Mutating a minibinder against a LexA repressor DNA-binding domain-containing protein

The binder covers a mostly helical surface of its target, a LexA repressor DNA-binding domain-containing protein from a Deltaproteobacteria bacterium. Nonpolar side chains run along this surface, bordered by histidines, arginines and glutamates.

Target sequence, possibly one domain of the protein: MSEVANPYEQGHLFVAALRLFLHRNGRPPSVREISEMLQVSTEMGYYLSNRLAKLGVLEMVEGAFEERIYLKDHLRLEELPREEKASTLEAEVQRLKEEREKRHQEIERLQASQGGRKKELFSDLERQLKEGLKKRKNPLDEL

Starting binder, 72 residues: SNRDKKKIELIDKLLELGGGDEHFDEFLRMIKKVVNNPKFVKLIIKLLRQLAKVMDEEEREVIEELIEELEN

Modelled complex:
């Protein structure tokens, strides 16, 4: 029926990566930087960080371009359950992915509705930029 | 198992050798809680290699021994 996820282990690994980053770099990481260390998707990284922030383990502070992660109270990790249904985890990660996609689509819809008659000019400028740049993103996030 | 105990002993050795830095010590204590879960072996090795880059020779040798135990 449901698979058991271990939030206790996930939380400890998250904070372990955070501690290592702080030790090596002397600055707080972004969610993206921690997600890369943990080899998880950014959506999973946000899920893990949000859960830990709600528990009071860490704090996410909005920066100019990315949120930064500040360690607050690692002792709260002991409050994490040792079991969680896998369907709950998967549903939350899927919701975060869908919400990011909806936000992207909403921005596109708003731009189209407000500047529909300007689409011709905007497309021309975008075409010029793409011709000046090689638009190749080839890293597949495999793990 | 004996391998599980060996991994814990190596982590404890690193804690004894450490310089008392809070983040270093707590990183190792957190790794110790998950080191015997085979699901995280690859991730733990990746993190330990990143740690090794900022360690002295004696500590690095212990980390490499721990990685070797994890790879077996």
């Amino acid at each position: 029926m449901s698979e058991v996820a271990n939030p206790y282990e996930q939380g400890h690994l998250f904070v372990a990566a955070l501690r290592l980053f702080l030790h090596r770099n002397g600055r707080p990481p972004s969610v993206r930087e921690i997600s890369e260390m943990l080899q998880v998707s950014t959506e999973m990284g946000y899920y893990l960080s949000n859960r830990l922030a709600k528990l009071g383990v860490l704090e996410m502070v909005e920066g100019a371009f990315e949120e930064r992660i500040y360690l607050k109270d690692h002792l709260r990790l002991e409050e994490l359950p040792r079991e969680e249904k896998a369907s709950t985890l998967e549903a939350e990660v899927q919701r975060l992915k869908e919400e990011r996609e909806k936000r992207h689509q909403e921005i596109e819809r708003l731009q189209a509705s407000q500047g529909g008659r300007k689409k011709e000019l905007f497309s021309d400028l975008e075409r010029q930029l793409k011709e000046g740049l090689k638009k190749r993103k080839n890293p597949l996030d495999e793990l | 198992s004996n391998r599980d105990k060996k991994k814990i002993e190596l982590i404890d050795k690193l804690l004894e050798l450490g310089g008392g830095d809070e983040h270093f010590d707590e990183f190792l204590r957190m790794i110790k809680k998950v080191v015997n879960n085979p699901k995280f072996v690859k991730l733990i090795i990746k993190l330990l290699r990143q740690l090794a880059k900022v360690m002295d020779e004696e500590e690095r040798e212990v980390i490499e021994e721990l990685i070797e135990e994890l790879e077996n």

On the target, Leu13, Val15, Ala16, Leu20 and Leu38 supply nonpolar surface, with Glu9, His12, Arg19, His23 and Arg24 around them. The binder meets these with its second and third helices and nearby loops. All structures and outcomes here are computed predictions, not measurements. Each mutant is compared with the template, the best design up to that point.

1. The first mutation is glutamate 22 to leucine, in a binder loop where the glutamate forms a salt bridge with target Arg19. The mutant is predicted to bind far more loosely than the template. It has no reliable bound pose. Leucine cannot pair with a positive charge, so losing the bridge is a plausible cause.

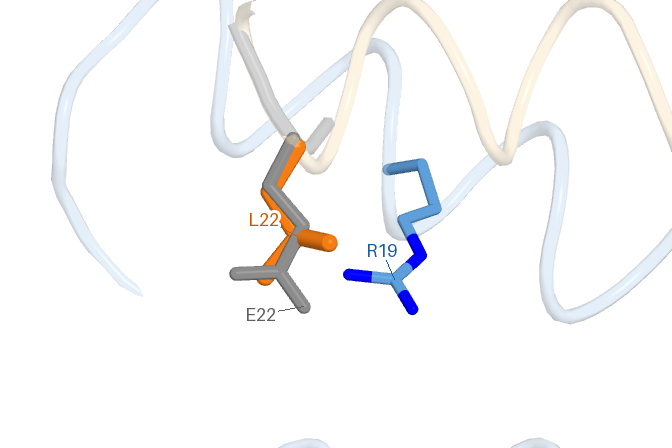
Glutamate 22 to leucine, overlaid on the template's pose beside target Arg19, with the old side chain gray, the new one orange and target residues blue. Each close-up shows one of several predicted models, with close polar atoms joined by dashes; the text follows the consensus of the predictions, so the two can differ.

2. Binder Glu26, in the second helix, rests against target Arg19. If glutamate 26 is changed to alanine, the binder is expected to bind much worse. The model cannot place it with confidence. Alanine's methyl group is probably too short to cover the arginine.

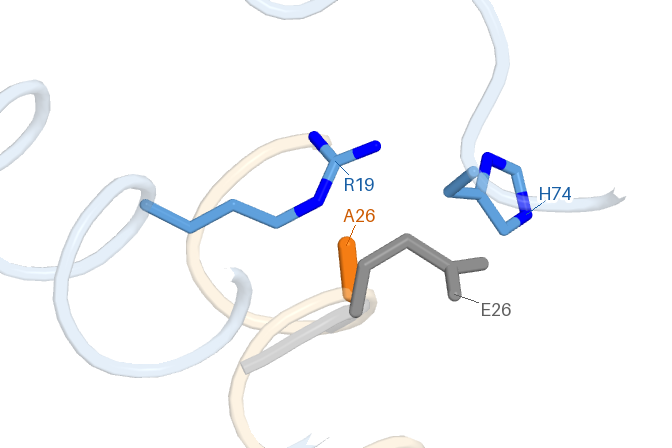
Glutamate 26 to alanine, with target Arg19 and His74.

3. Next is phenylalanine 40 to tyrosine, at a binder loop position touching target Glu9 and Leu13. Predicted binding surpasses that of the template, and this mutant takes its place. Tyr40 touches the same residues, so the contacts do not explain the gain. A ring with a polar tip may suit a spot between a leucine and a glutamate.

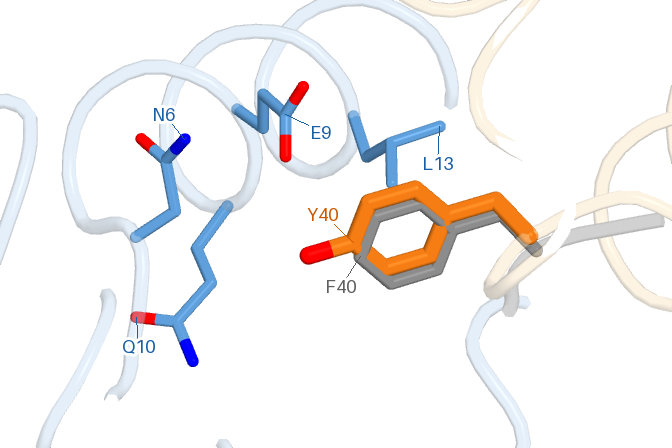
Phenylalanine 40 to tyrosine, with target Asn6, Glu9, Gln10 and Leu13.

4. Methionine 30 to threonine alters a residue in the binder's second helix that lies against target His12, Val15, Ala16, His74 and Leu77. Predicted affinity falls far below the template's. Thr30 reaches only His12 and Ala16. Binder Lys33 also loses its contact with target His12 and its salt bridge to Glu78, while binder His23 leaves target His23. The short, branched side chain apparently cannot fill the space that methionine occupies.

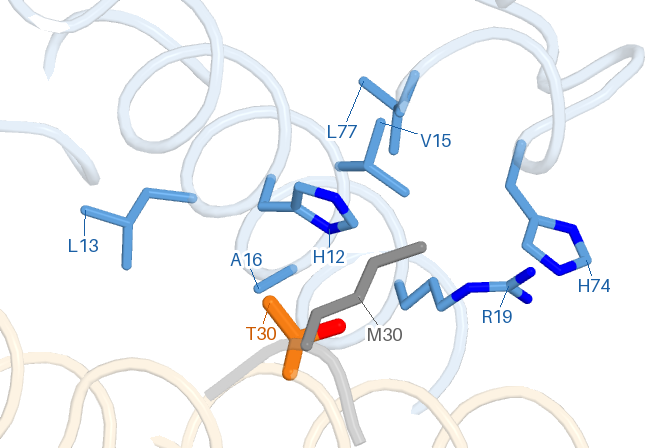
Methionine 30 to threonine, with target His12, Val15, Ala16, His74 and Leu77.

5. Binder Leu43, in the third helix, sits against target Leu13 and Leu38. With leucine 43 changed to tryptophan, the complex is predicted to weaken greatly. No dependable pose emerges. Tryptophan is hydrophobic too, but its double ring is likely too bulky for the space beside these leucines.

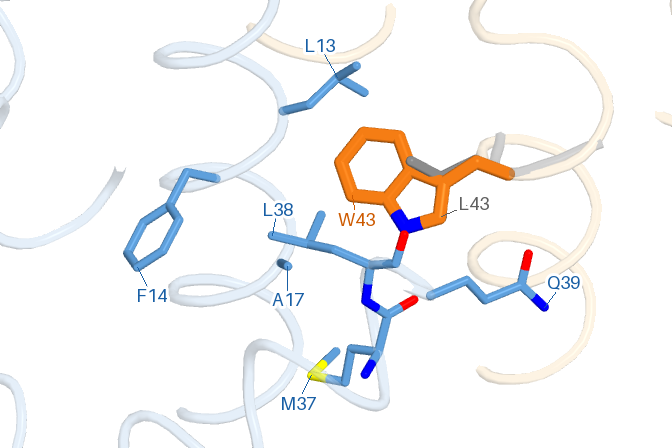
Leucine 43 to tryptophan, overlaid on the template's pose near target Leu13, Met37 and Leu38.

6. Methionine 30 to tyrosine returns to the binder residue spanning target His12, Val15, Ala16, His74 and Leu77. This binder is computed to be much looser than the template. Its placement is uncertain. Taken with threonine, the result suggests that the site needs a long, flexible chain, which neither a short branch nor a rigid ring supplies.

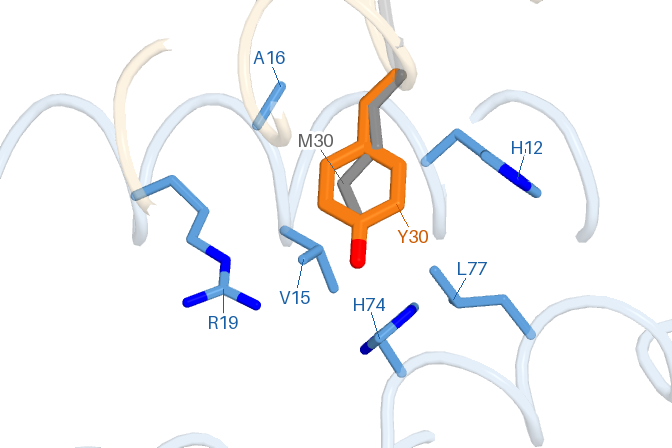
Methionine 30 to tyrosine, with target His12, Val15, Ala16, His74 and Leu77.

7. Glutamate 26 to alanine now comes up on the Tyr40 template, where the glutamate still leans on target Arg19. If this mutation is made, predicted binding is again far worse. Once more there is no trustworthy pose, supporting the inference that this position needs a side chain with some reach.

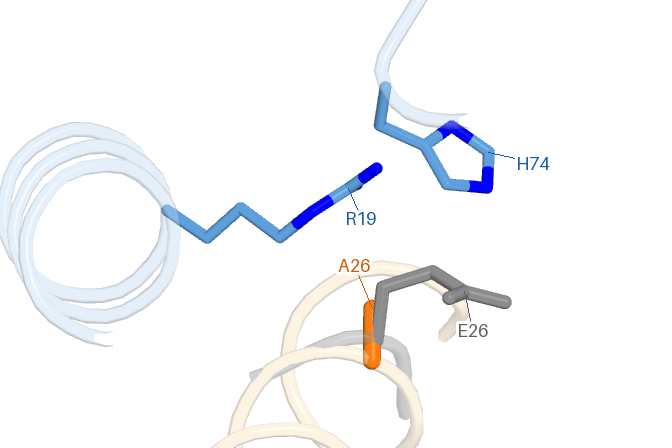
Glutamate 26 to alanine on the Tyr40 template, with target Arg19 and His74.

8. This mutant combines lysine 39 to leucine with tyrosine 40 to lysine. In the binder loop, Lys39 only grazes target Val4, whereas Tyr40 lies on Glu9 and Leu13. Modelled binding trails the template's by a wide margin. The pose is unresolved. Removing the ring from target Leu13 could be responsible, but this mutant alone cannot separate the two mutations.

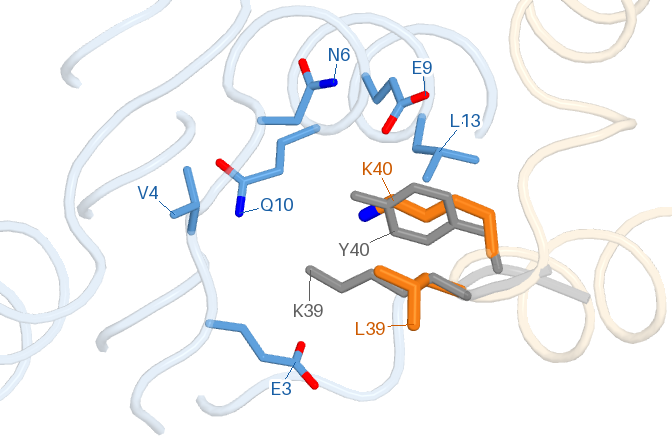
Lysine 39 to leucine and tyrosine 40 to lysine, overlaid on the template's pose near target Val4, Glu9 and Leu13.

9. Glutamine 50 to methionine changes a residue in the binder's third helix that touches target Leu20 and Arg24 and hydrogen-bonds to the latter. Predicted affinity improves, and the mutant becomes the template. Met50 gives up that hydrogen bond but still touches both residues and reaches target Met37. Binder Lys46 also gains contact with Met37 and a hydrogen bond to its backbone, while binder Asp21 stops packing against target His23. Fuller nonpolar packing probably outweighs the losses.

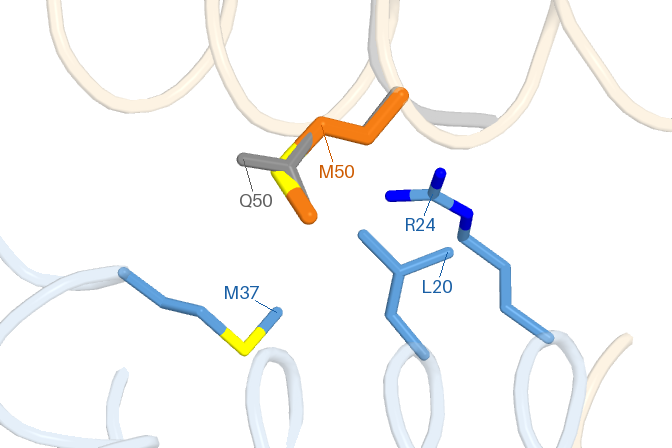
Glutamine 50 to methionine, with target Leu20, Arg24 and Met37.

10. Tyrosine 40 to lysine is now made alone, replacing the binder ring that covers target Glu9 and Leu13. Owing to this mutation, the modelled complex weakens sharply. It lacks a convincing pose. Although lysine could in principle pair with Glu9, the broad face shared by phenylalanine and tyrosine seems to matter more.

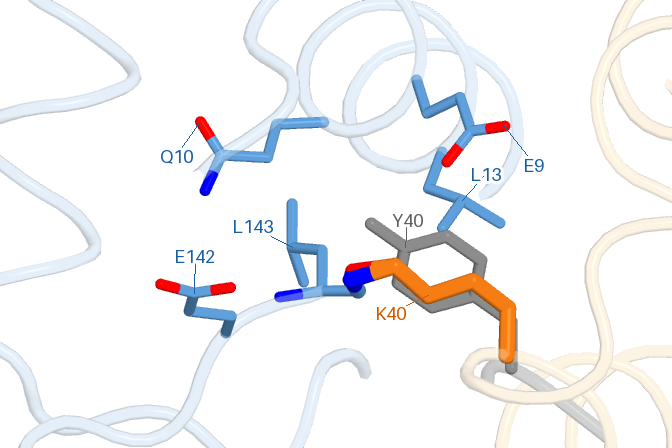
Tyrosine 40 to lysine, with target Glu9, Gln10 and Leu13.

11. Lysine 39 to glutamate reverses the charge of a binder loop residue with no consistent target contact in this template. The mutant is predicted to be a far looser binder. Glu39 makes no consistent contact either, so the contacts leave the result unexplained. Longer-range repulsion from acidic target residues such as Glu3 is one possibility.

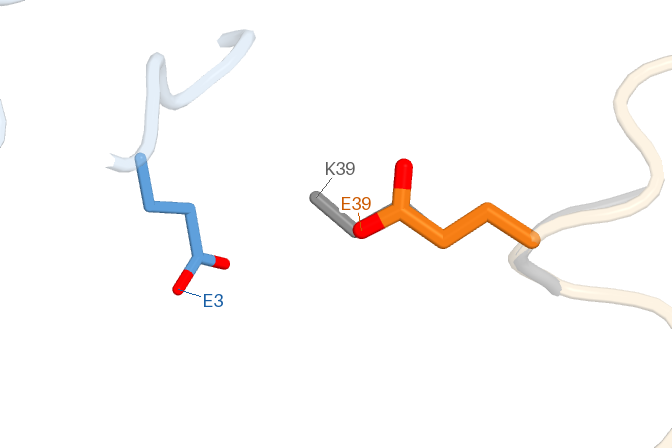
Lysine 39 to glutamate, with target Glu3.

12. The binder's His23, in a loop, hydrogen-bonds to target Arg19 and lies against Arg19, Leu22 and the target's own His23. If histidine 23 becomes valine, the binder is expected to bind much worse. Val23 still touches target Arg19 and His23, but loses the hydrogen bond and Leu22. Binder Glu22 loses its salt bridge to Arg19, Asp21 its hydrogen bond to target His23, and Met30 its contact with Leu77. Binder Asn37 gains packing on target Glu9, while binder Lys53 approaches the like-charged Arg24. The histidine may help organize this loop's polar contacts.

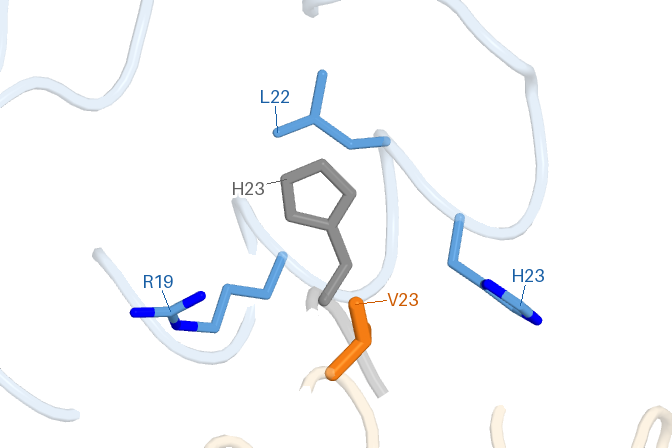
Histidine 23 to valine, with target Arg19, Leu22 and His23.

13. Glutamate 26 to isoleucine is paired with lysine 53 to glutamate. Binder Glu26 rests on target Arg19, while Lys53, in the third helix, has no lasting contact. Predicted binding exceeds the template's, and both mutations are carried forward. Ile26 keeps Arg19 and adds target Leu71 and His74, and Glu53 forms a salt bridge with target Arg24. The backbone of binder Met50 now hydrogen-bonds to Arg24 and binder Val54 touches target His23, though binder Asp21 loses its hydrogen bond there. Added packing and complementary charge are both plausible causes, and neither mutation can be credited alone.

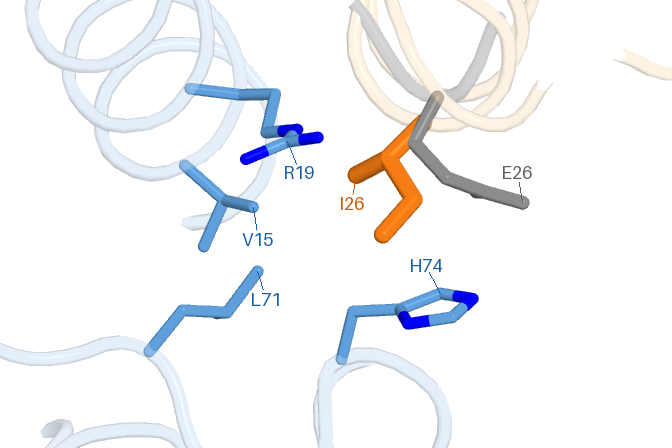
Glutamate 26 to isoleucine, with target Val15, Arg19, Leu71 and His74.

14. Isoleucine 44 to phenylalanine accompanies methionine 50 to glutamate, both in the binder's third helix. Ile44 just brushes target Leu13, and Met50 lies against Leu20, Arg24 and Met37. Computed affinity is greatly diminished against the template. No credible pose is found. The ring may crowd its neighbors, or the charge may sit poorly beside Leu20 and Met37.

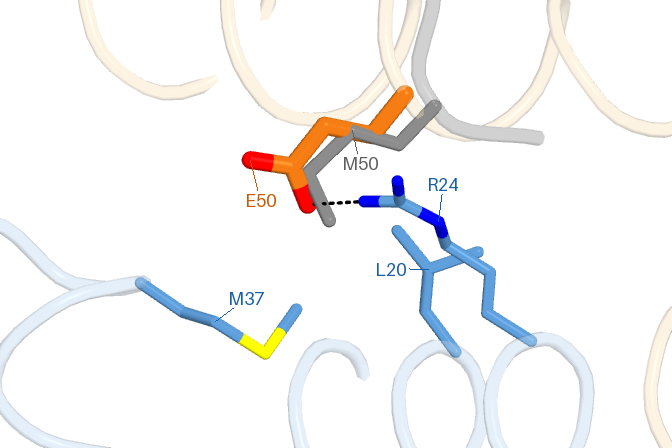
Methionine 50 to glutamate, with target Leu20, Arg24 and Met37.

15. Phenylalanine 27 to tryptophan comes with methionine 50 to phenylalanine. Binder Phe27, in the second helix, covers target Ala16 and Leu20, and Met50 touches Leu20, Arg24 and Met37. With both mutations, the complex is predicted to weaken greatly. Its arrangement is uncertain. Each adds bulk around target Leu20, so crowding is likely, though either might be the cause.

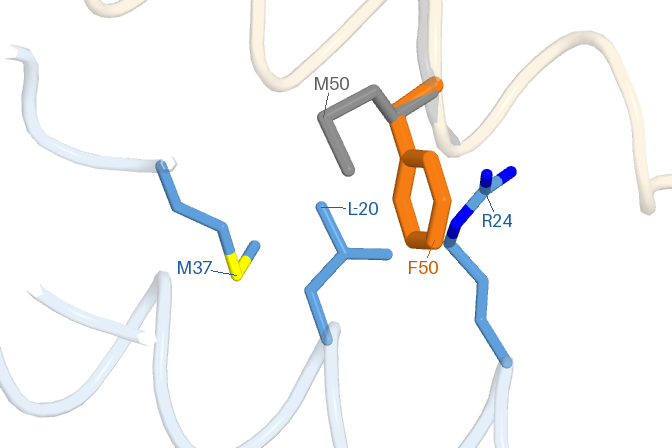
Methionine 50 to phenylalanine, overlaid on the template's pose near target Leu20, Arg24 and Met37.

16. Leucine 43 to phenylalanine revisits the binder position against target Leu13 and Leu38. The mutant is predicted to bind far more loosely than the template. As with tryptophan, no pose is reliable, suggesting that even a single ring fits poorly here.

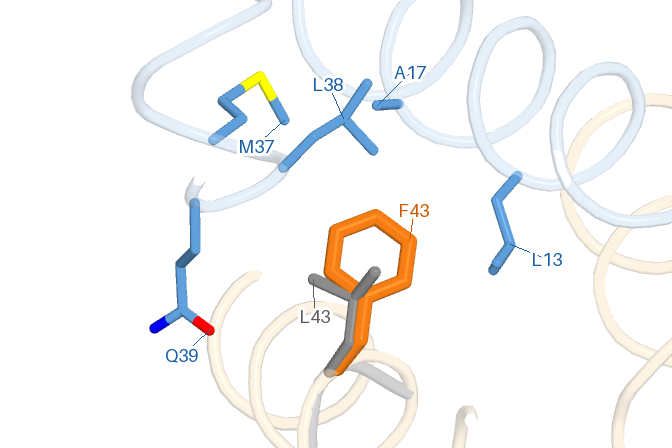
Leucine 43 to phenylalanine, overlaid on the template's pose near target Leu13, Met37 and Leu38.

17. Binder Val54, in the third helix, touches target His23 and Arg24. If valine 54 is changed to glutamine, the binder is expected to bind about equally well, and the template stays. Gln54 keeps both contacts and adds a hydrogen bond to target His23. Such a bond may bring little when it merely replaces one to water.

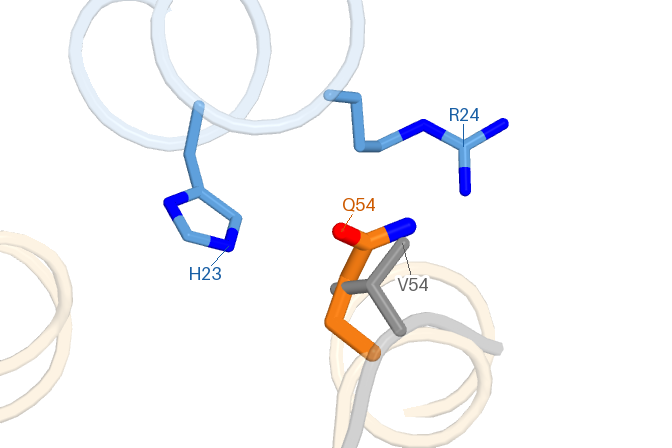
Valine 54 to glutamine, with target His23 and Arg24.

18. Leucine 43 to isoleucine reshapes the binder side chain that meets target Leu13 and Leu38. Predicted affinity is about level with that of the template, which is retained. Ile43 touches the same leucines. Unlike the aromatic replacements, it preserves leucine's volume, which probably explains the tolerance.

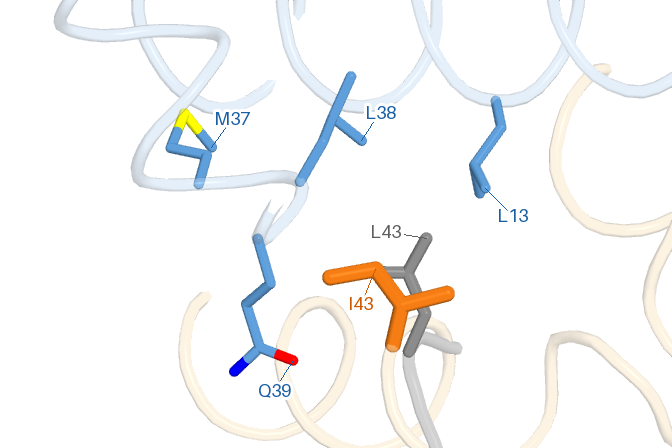
Leucine 43 to isoleucine, with target Leu13, Met37, Leu38 and Gln39.

The best design overall is mutant 13, which carries phenylalanine 40 to tyrosine, glutamine 50 to methionine, glutamate 26 to isoleucine and lysine 53 to glutamate. Its interface is modelled with confidence, and it is predicted to bind far better than the starting binder.

Final sequence: SNRDKKKIELIDKLLELGGGDEHFDIFLRMIKKVVNNPKYVKLIIKLLRMLAEVMDEEEREVIEELIEELEN

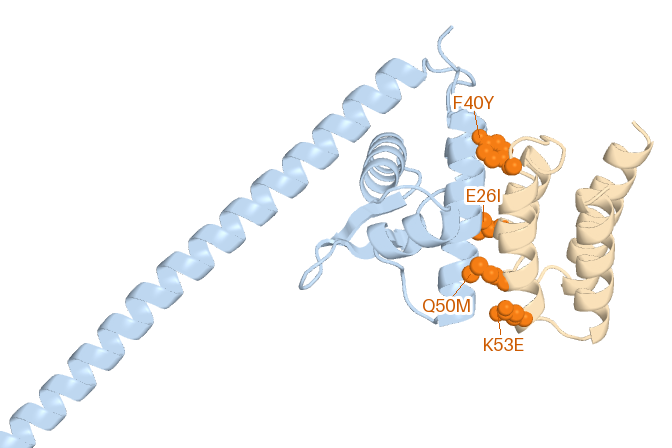
The final complex, with the target pale blue, the binder pale orange and side chains that differ from the start as orange spheres.

Against this target, the predictions favor nonpolar side chains of closely matched size. Binder position 30 needs methionine's flexible reach over target His12, Val15 and Ala16, and position 43 takes leucine or isoleucine against Leu13 and Leu38. Position 40 calls for a ring over Glu9 and Leu13, preferably tyrosine. Methionine is favored at 50, beside target Leu20 and Met37, while binder Phe27, Leu47 and Leu51 complete the cover of Leu20.

Around this core, the predictions favor isoleucine at 26, against target Arg19, Leu71 and His74, together with glutamate at 53, facing Arg24. Position 54 accepts valine or glutamine. Binder Glu22, His23 and Lys39 are best kept, although the final model's contacts say little about why.

The predictions disfavor alanine at 26, threonine or tyrosine at 30, lysine at 40 and aromatic rings at 43. They also warn against phenylalanine at 44 with glutamate at 50, and tryptophan at 27 with phenylalanine at 50, though these were tried only as pairs.